# Designing a minibinder against a UspA domain-containing protein

The target was a UspA domain-containing protein from Actinomycetota.

Target sequence: MLLATLGVPLDPAAMRFAVDAAVEAGRPLVVANVVELPPLPLSVILGYDQLEDAPETAETLAASAELARSLGVRVERLRVRSPRPVAALLEIAGELRPGLLVFGPESGRLSRRARRKAVRAITDNVACLVWLAG

Starting binder sequence: GVELLADEPSLRVSAEVLGPGTLDLRIEVDDPDAEPNADGRRRRVPTDRFIFDSAAEREEWLRQLRAALAARARAQ

In silico complex, binder last:
Amino acid sequence: MLLATLGVPLDPAAMRFAVDAAVEAGRPLVVANVVELPPLPLSVILGYDQLEDAPETAETLAASAELARSLGVRVERLRVRSPRPVAALLEIAGELRPGLLVFGPESGRLSRRARRKAVRAITDNVACLVWLAG
Amino acid sequence: GVELLADEPSLRVSAEVLGPGTLDLRIEVDDPDAEPNADGRRRRVPTDRFIFDSAAEREEWLRQLRAALAARARAQ
């Protein structure tokens, strides 16, 4: 099972759905945060903190993983950086080949344009079942 | 293997190539609120996976990173 966000907090319903699905299937859960890679070299020199997960996002990632672990699910957290975050998410899904992809950005946290583009790319390219937050 | 890209008092950077466009980057920064690690330093150690379209894009990004770290070290 793959539970993913794009640098924003995970939707609580998406967290519950992904964890419940992993428990029911007896399968591992991967919790991924996929974030755009900032321009180099300035971001490395001046702003290392820009590579950190935003605190609120990090809290939801940790909460999702802890909930899964408390229910006996093997969980792996994955932090991903890419010049093309949605393309990287698709590559992760192709490599992991999960039975379910939960696209979990909390409602209103992505711009409407960004969400629409991500959803279109996921639905056009992902071969597994997809659950979309929001 | 793991390549050490920077080893300074406040910053340690290492990289491990995992595939054609994929690498893990470990960036260790001083964090006085963190638990001491094995060497006794208080550092936050995120492990990030970087995904590029190709090995060529990855290597160009790494070249720029090495140059930036070297310039930073000279400015210290």

All structures and binding effects described here were predicted by computation, and none was measured.

## The binder's fourth strand and its surroundings

With R49I+I51W, the complex was predicted to be less stable than with the starting binder. Both positions lay in the binder's fourth strand, where Arg49 had formed backbone hydrogen bonds with the target's Arg79 and Arg81. Binder Ile51 had continued this pairing at Arg81 and Ser82 while resting against the target's Val80, Ala88 and Ile92. The mutant could not be placed reliably on the target. Tryptophan may have been too large for the isoleucine site, but either mutation could have been responsible.

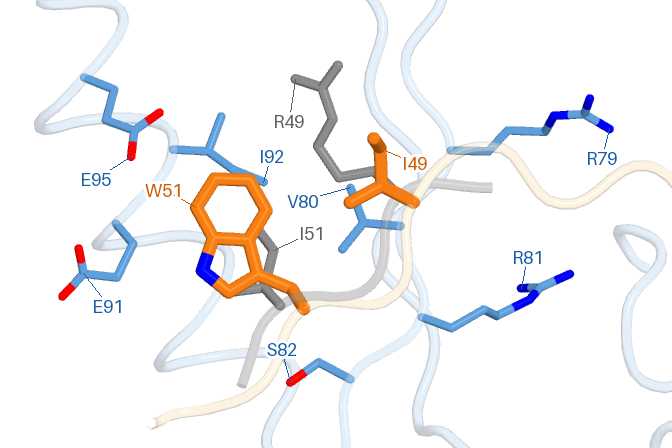
R49I+I51W near target Arg79, Val80, Arg81 and Ile92, with old side chains in gray, new ones in orange and target residues in blue. The close-ups each come from a single predicted structure, whose polar contacts are dashed; only those that persist from model to model count as bonds in the text.

Predicted affinity following R72S turned out essentially unchanged. Arg72, in the binder's helix, had only grazed the target's Ile45, and serine did the same, while binder Leu65 picked up a contact with target Pro41. The long, charged side chain apparently contributed little, and the starting binder remained the best design so far.

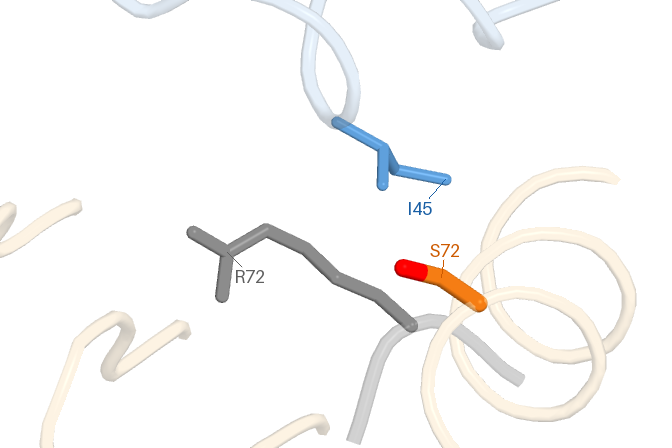
R72S beside target Ile45.

With R49E+F50S, the modelled association deteriorated sharply, and no dependable binding position emerged. Binder Phe50 had lain against the target's Leu37 and Arg81, a surface that a small, polar serine would cover poorly. However, the charge at binder position 49 was reversed at the same time, so the loss could not be assigned to serine.

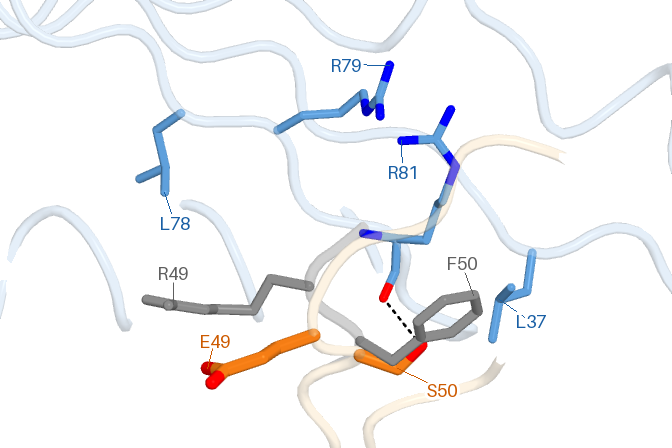
R49E+F50S with target Leu37, Leu78, Arg79 and Arg81.

F52L neither helped nor hurt predicted binding. In the loop after the fourth strand, binder Phe52 had nestled against the target's Leu37 and Pro83, which the shorter leucine hardly reached. The salt bridge from binder Glu57 to target Arg84 also disappeared. Further up the strand, however, binder Pro46 met target Arg77, and binder Thr47 contacted target Leu78 and paired its backbone with Arg79. These gains may have offset the losses, and the mutation was not kept.

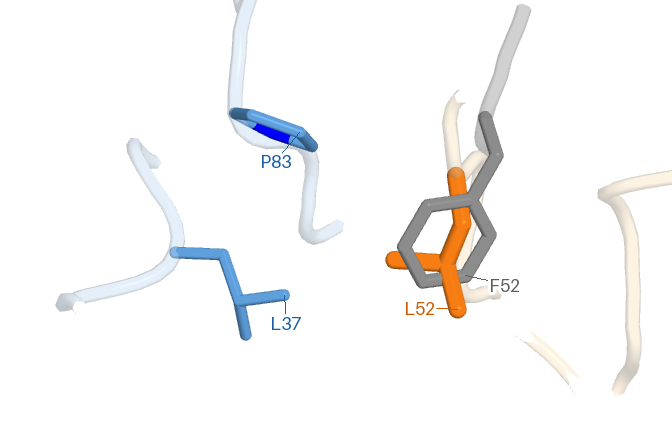
F52L next to target Leu37 and Pro83.

## The surface around target Val44, Tyr48 and Glu52

A binder carrying I27V+L65M was expected to form a complex about as stable as before. Ile27, in the binder's third strand, had touched the target's Tyr48, and the smaller valine made no lasting contact. In the binder's helix, replacing Leu65 with methionine moved its contact from target Val44 to Ile45. Neither original contact appeared indispensable.

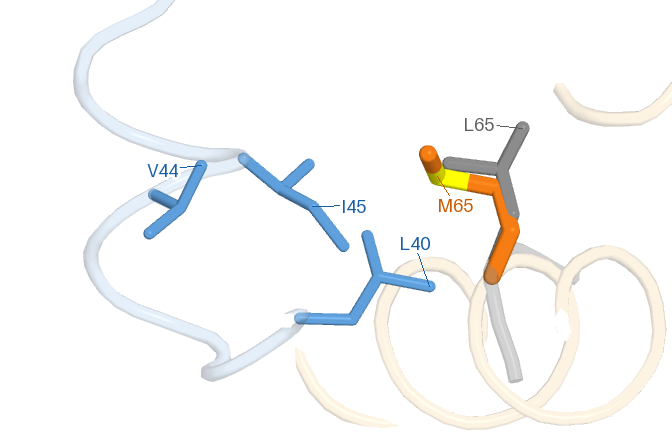
L65M near target Leu40, Val44 and Ile45.

Computed affinity following R49Y+L69K came out lower, and the binder's position became uncertain. Leu69, in the binder's helix, had made no consistent contact with the target, whereas Arg49 had belonged to the paired strand. Suspicion therefore fell on position 49, although lysine could also have disturbed the helix.

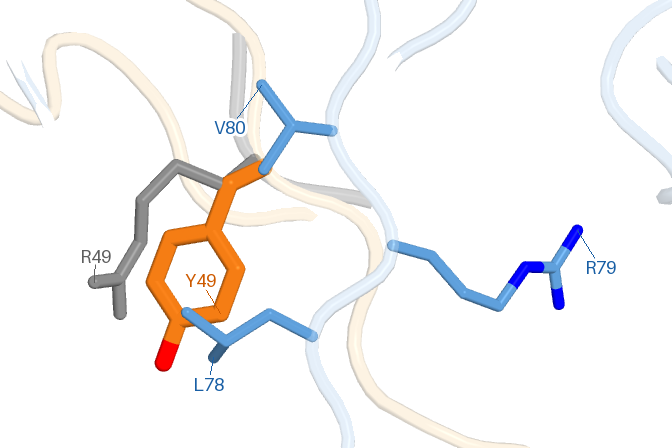
R49Y alongside target Leu78, Arg79 and Val80.

With L65M alone, the modelled association seemed to hold. This time the binder's methionine lay against target Leu42 in place of Val44, and binder Ala68 lost its contact with target Ile45. Methionine is flexible and nonpolar, which may explain why it found different hydrophobic partners without any net benefit.

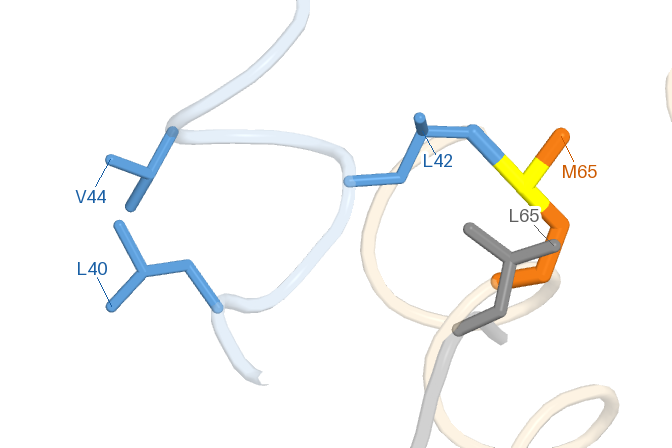
L65M among target Leu40, Leu42 and Val44.

I27E made little difference to predicted binding, although the binder shifted on the target. Glutamate only skimmed the target's Tyr48, where isoleucine had sat against the ring. Binder Val29 also left Tyr48, binder Phe52 left target Pro83, and the salt bridge between binder Glu57 and target Arg84 broke. The contacts did not explain why these losses cost so little.

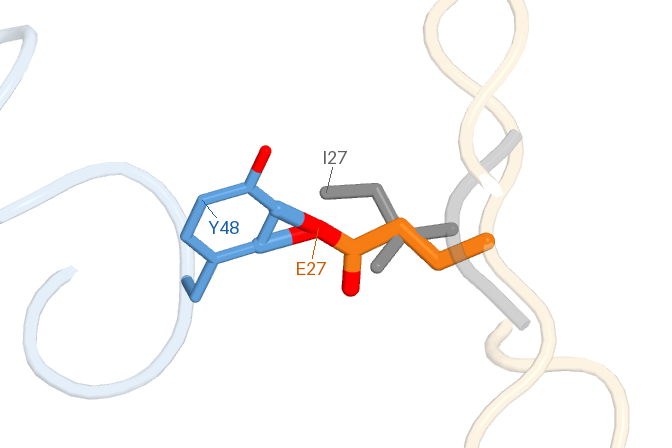
I27E near target Tyr48, with the old binder superimposed on the new pose.

With R44Y, the complex was predicted to be about as stable as before. Arg44, in the binder's fourth strand, had formed a salt bridge with the target's Glu52, while tyrosine found no steady partner. Binder Ala68 again lost target Ile45. Exposed salt bridges often contribute little because water competes for both charges, and that may have applied here. The starting binder was still the best design so far.

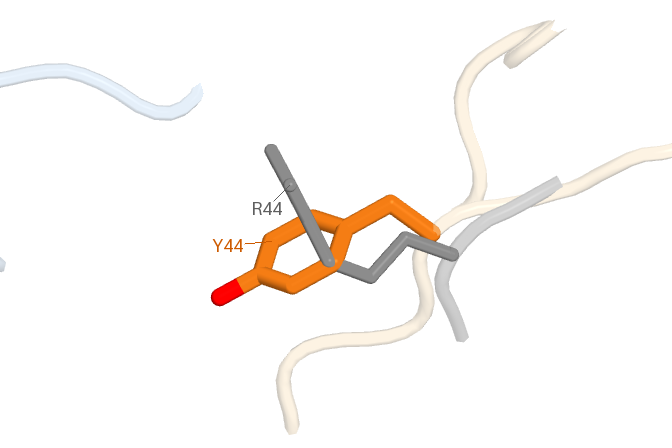
R44Y, with the old binder superimposed on the new pose and no target residue close enough to be drawn.

## Binder position 46 and the binder's helix

Predicted affinity following P46L+R72Q turned out higher. Pro46, in the binder's fourth strand, had only brushed the target's Arg79, whereas leucine settled against both Arg79 and Glu52. At binder position 72, glutamine gave up arginine's faint contact with target Ile45. Leucine can lie along the nonpolar stems of charged residues, and replacing proline restores a backbone NH, which generally suits a strand. Position 46 was thus the more plausible source of the gain, but neither mutation was tested alone. Both were carried forward in the new best design so far.

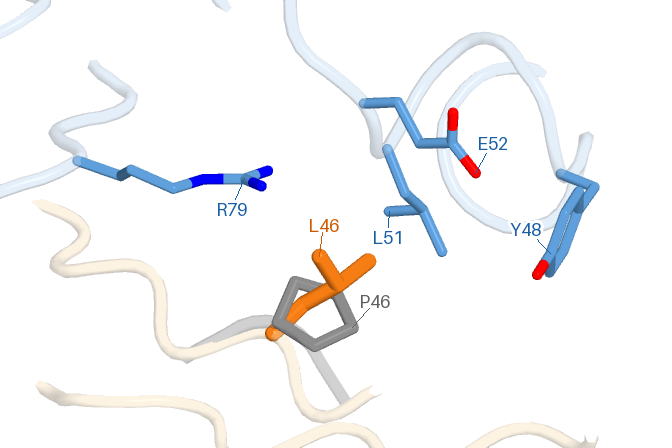
P46L with target Tyr48, Leu51, Glu52 and Arg79.

When L46Q+L69K was added to that design, the modelled association appeared to hold. Glutamine at binder position 46 exchanged leucine's packing for light touches on target Leu51 and Arg79. Binder Lys69 just reached the target's own Leu46. Unless the mutations offset each other, leucine was not essential at binder position 46, and the earlier gain may have owed something to removing proline. The tolerance of Lys69 here also pointed toward R49Y as the problem in R49Y+L69K. Neither mutation was kept.

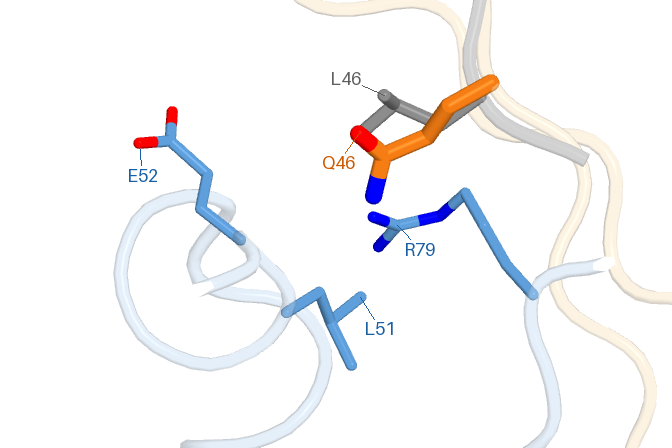
L46Q near target Leu51, Glu52 and Arg79.

Q64L+L69F hurt predicted binding. In the binder's helix, Gln64 had grazed target Leu40, and leucine merely grazed Pro41 instead. Binder Phe69 gained a contact with target Ile45 that Leu69 had lacked, but binder Asp48 lost its packing against target Arg79. One possibility was that the altered helix surface worked against the fit of the strand, although the two mutations could not be separated.

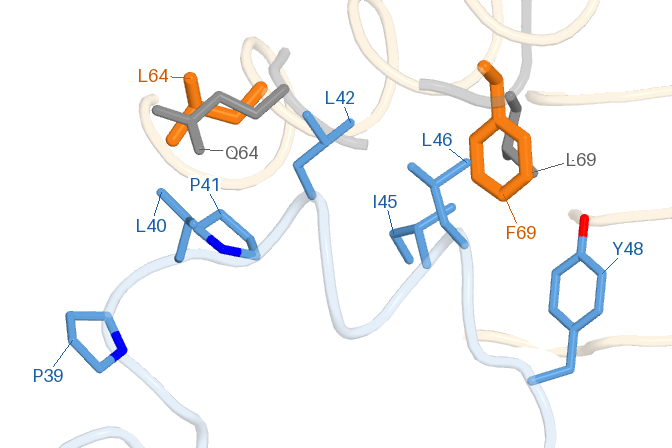
Q64L+L69F facing target Leu40, Pro41, Leu42 and Ile45.

## The pairing with target Arg79 and Arg81

With R49I+F50E, the complex was expected to be far less stable than with the best design so far, and no reliable arrangement was found. The mutations removed the binder's Arg49 from the paired strand and replaced the ring that had covered target Leu37 and Arg81. Glutamate might seem a natural partner for Arg81, but it would suit the hydrophobic Leu37 poorly. Its effect remained entangled with that of R49I.

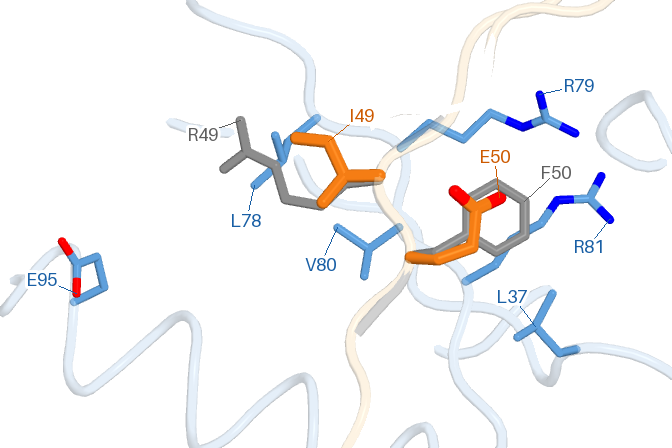
R49I+F50E with target Leu37, Arg79, Val80 and Arg81.

Computed affinity following R49E alone was far lower, again without a credible binding position. This design showed that changing binder position 49 was enough to disrupt the modelled complex. The listed hydrogen bonds of Arg49 to target Arg79 and Arg81 had come from its backbone, so they did not explain the need for its side chain. Since designs with isoleucine or tyrosine there had also lost ground, arginine's length and positive charge may both have mattered, perhaps because the target's Glu95 lay nearby.

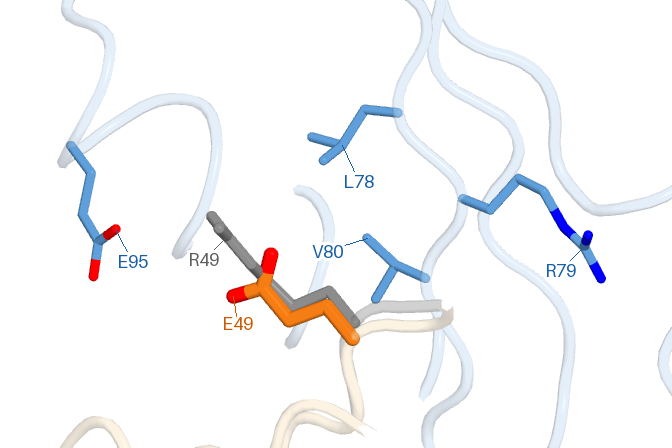
R49E near target Leu78, Arg79, Val80 and Glu95.

With F50L, the modelled association improved. Leucine at binder position 50 met the same target residues as phenylalanine had, Leu37 and Arg81, so no new partner accounted for the gain. The smaller side chain may have fitted more comfortably while keeping the site nonpolar, unlike the serine and glutamate tried earlier. F50L joined P46L+R72Q in the best design so far.

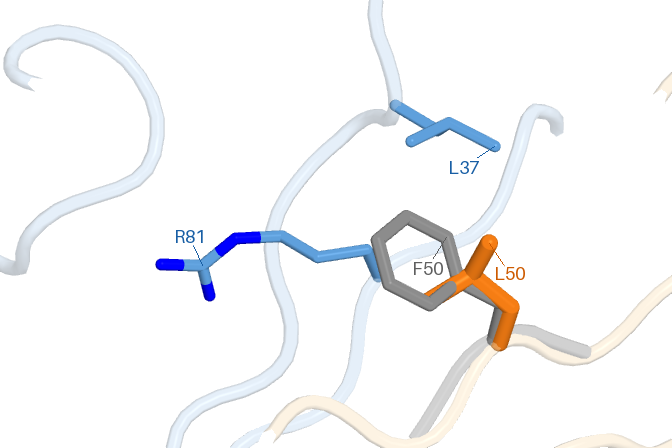
F50L beside target Leu37 and Arg81.

R49E+F52A greatly hurt predicted binding and left the binder's placement unresolved. In the best design so far, Arg49 had rested on target Leu78 as well as pairing with Arg79 and Arg81, and Phe52 had covered target Leu37 and Pro83. Alanine would leave that patch largely bare, but R49E had already caused a large loss alone, so little could be concluded about position 52.

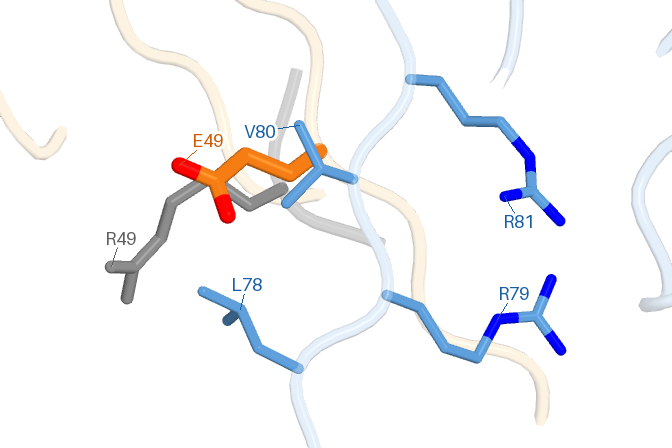
R49E near target Leu78, Arg79, Val80 and Arg81, with the variant superimposed on the earlier design's pose.

A binder with T47Q+F52V was predicted to form a less stable complex. At binder position 47, glutamine touched target Arg79 as lightly as threonine had. Binder Val52 kept target Pro83 but no longer reached Leu37. Binder Leu50 lost Leu37 too, although binder Leu46 gained target Leu51. Uncovering Leu37 was a plausible cause, since the tolerated F52L had retained at least a light touch there, but T47Q could have contributed.

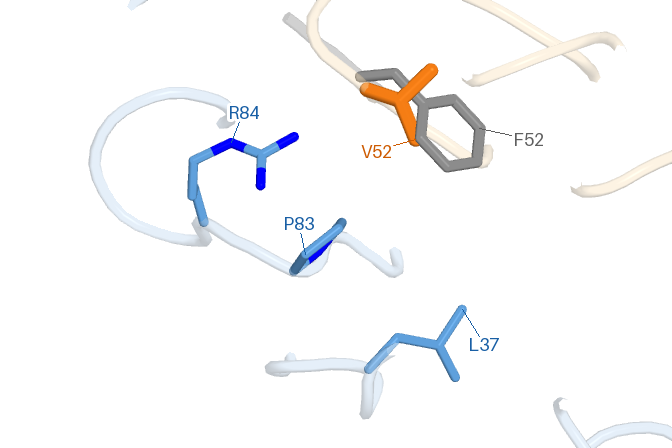
F52V with target Leu37, Pro83 and Arg84.

Predicted affinity following D48N turned out higher. Binder Asp48 had formed a salt bridge with target Arg79 and lain against Arg81. Asparagine gave up the salt bridge, but packed against both arginines and target Leu51, and hydrogen-bonded to the backbone of Leu51. Unlike aspartate, its amide can donate a hydrogen bond, which probably favored this arrangement. Elsewhere, binder Leu11 and Ile27 gained contacts with target Tyr48 while binder Arg44 lost its own, and binder Leu46 settled against target Glu52. The mutation was kept.

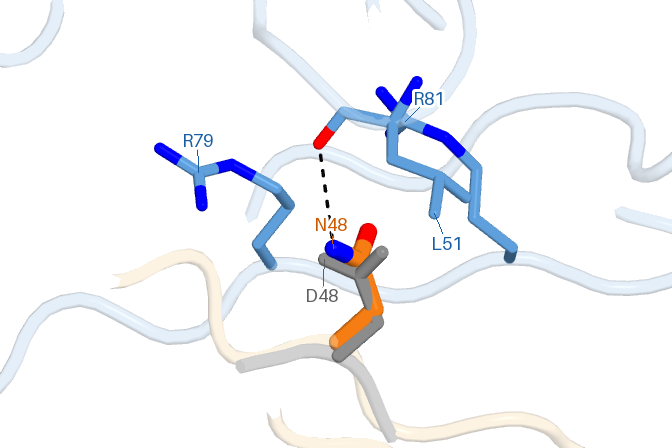
D48N among target Leu51, Arg79 and Arg81.

## What the target wants from a binder

The best design overall carried P46L+D48N+F50L+R72Q. It was predicted to bind far better than the starting binder, and its interface was modelled with confidence.

Final binder sequence: GVELLADEPSLRVSAEVLGPGTLDLRIEVDDPDAEPNADGRRRRVLTNRLIFDSAAEREEWLRQLRAALAAQARAQ

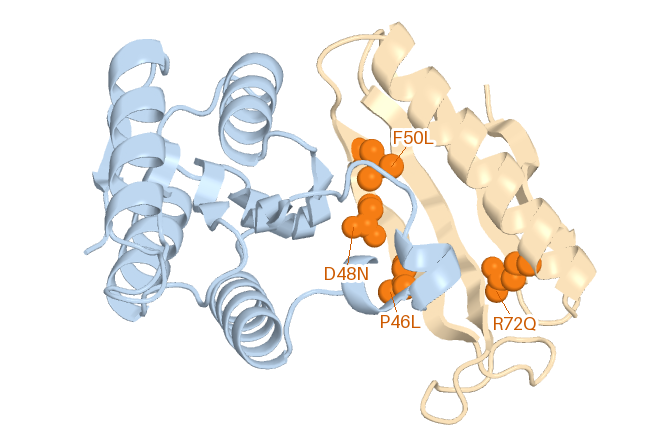
The whole final complex, with the target in pale blue, the binder in pale orange and the side chains that differ from the start as orange spheres.

The predictions favored a binder strand that paired with the target's backbone at Arg79 and Arg81. Within it, they favored keeping Arg49, since every design that replaced it lost a reliable binding position. Binder Ile51 fitted against target Val80, Ala88, Glu91 and Ile92, and was changed only together with Arg49. Neutral asparagine was preferred to aspartate at binder position 48, despite the neighboring target arginines. Leucine or glutamine served at position 46, where replacing proline may have helped.

Around target Leu37 and Pro83, the predictions favored nonpolar cover, with leucine at binder position 50 and phenylalanine or leucine at 52. Polar residues at 50 and smaller residues at 52 appeared only in designs that fared worse, though always beside another mutation.

The remaining contacts seemed more forgiving where tested. Binder Leu11, Ile27 and Val29 met target Tyr48, the binder's helix covered the target's surface from Leu37 to Val44, and binder Asp53 and Glu57 formed salt bridges with target Arg84. Binder positions 27, 44, 65 and 72 all tolerated substitution, whereas making 64 and 69 more hydrophobic together lowered predicted affinity. Above all, the predictions favored preserving Arg49 and the paired strand, and avoiding changes that left target Leu37 uncovered.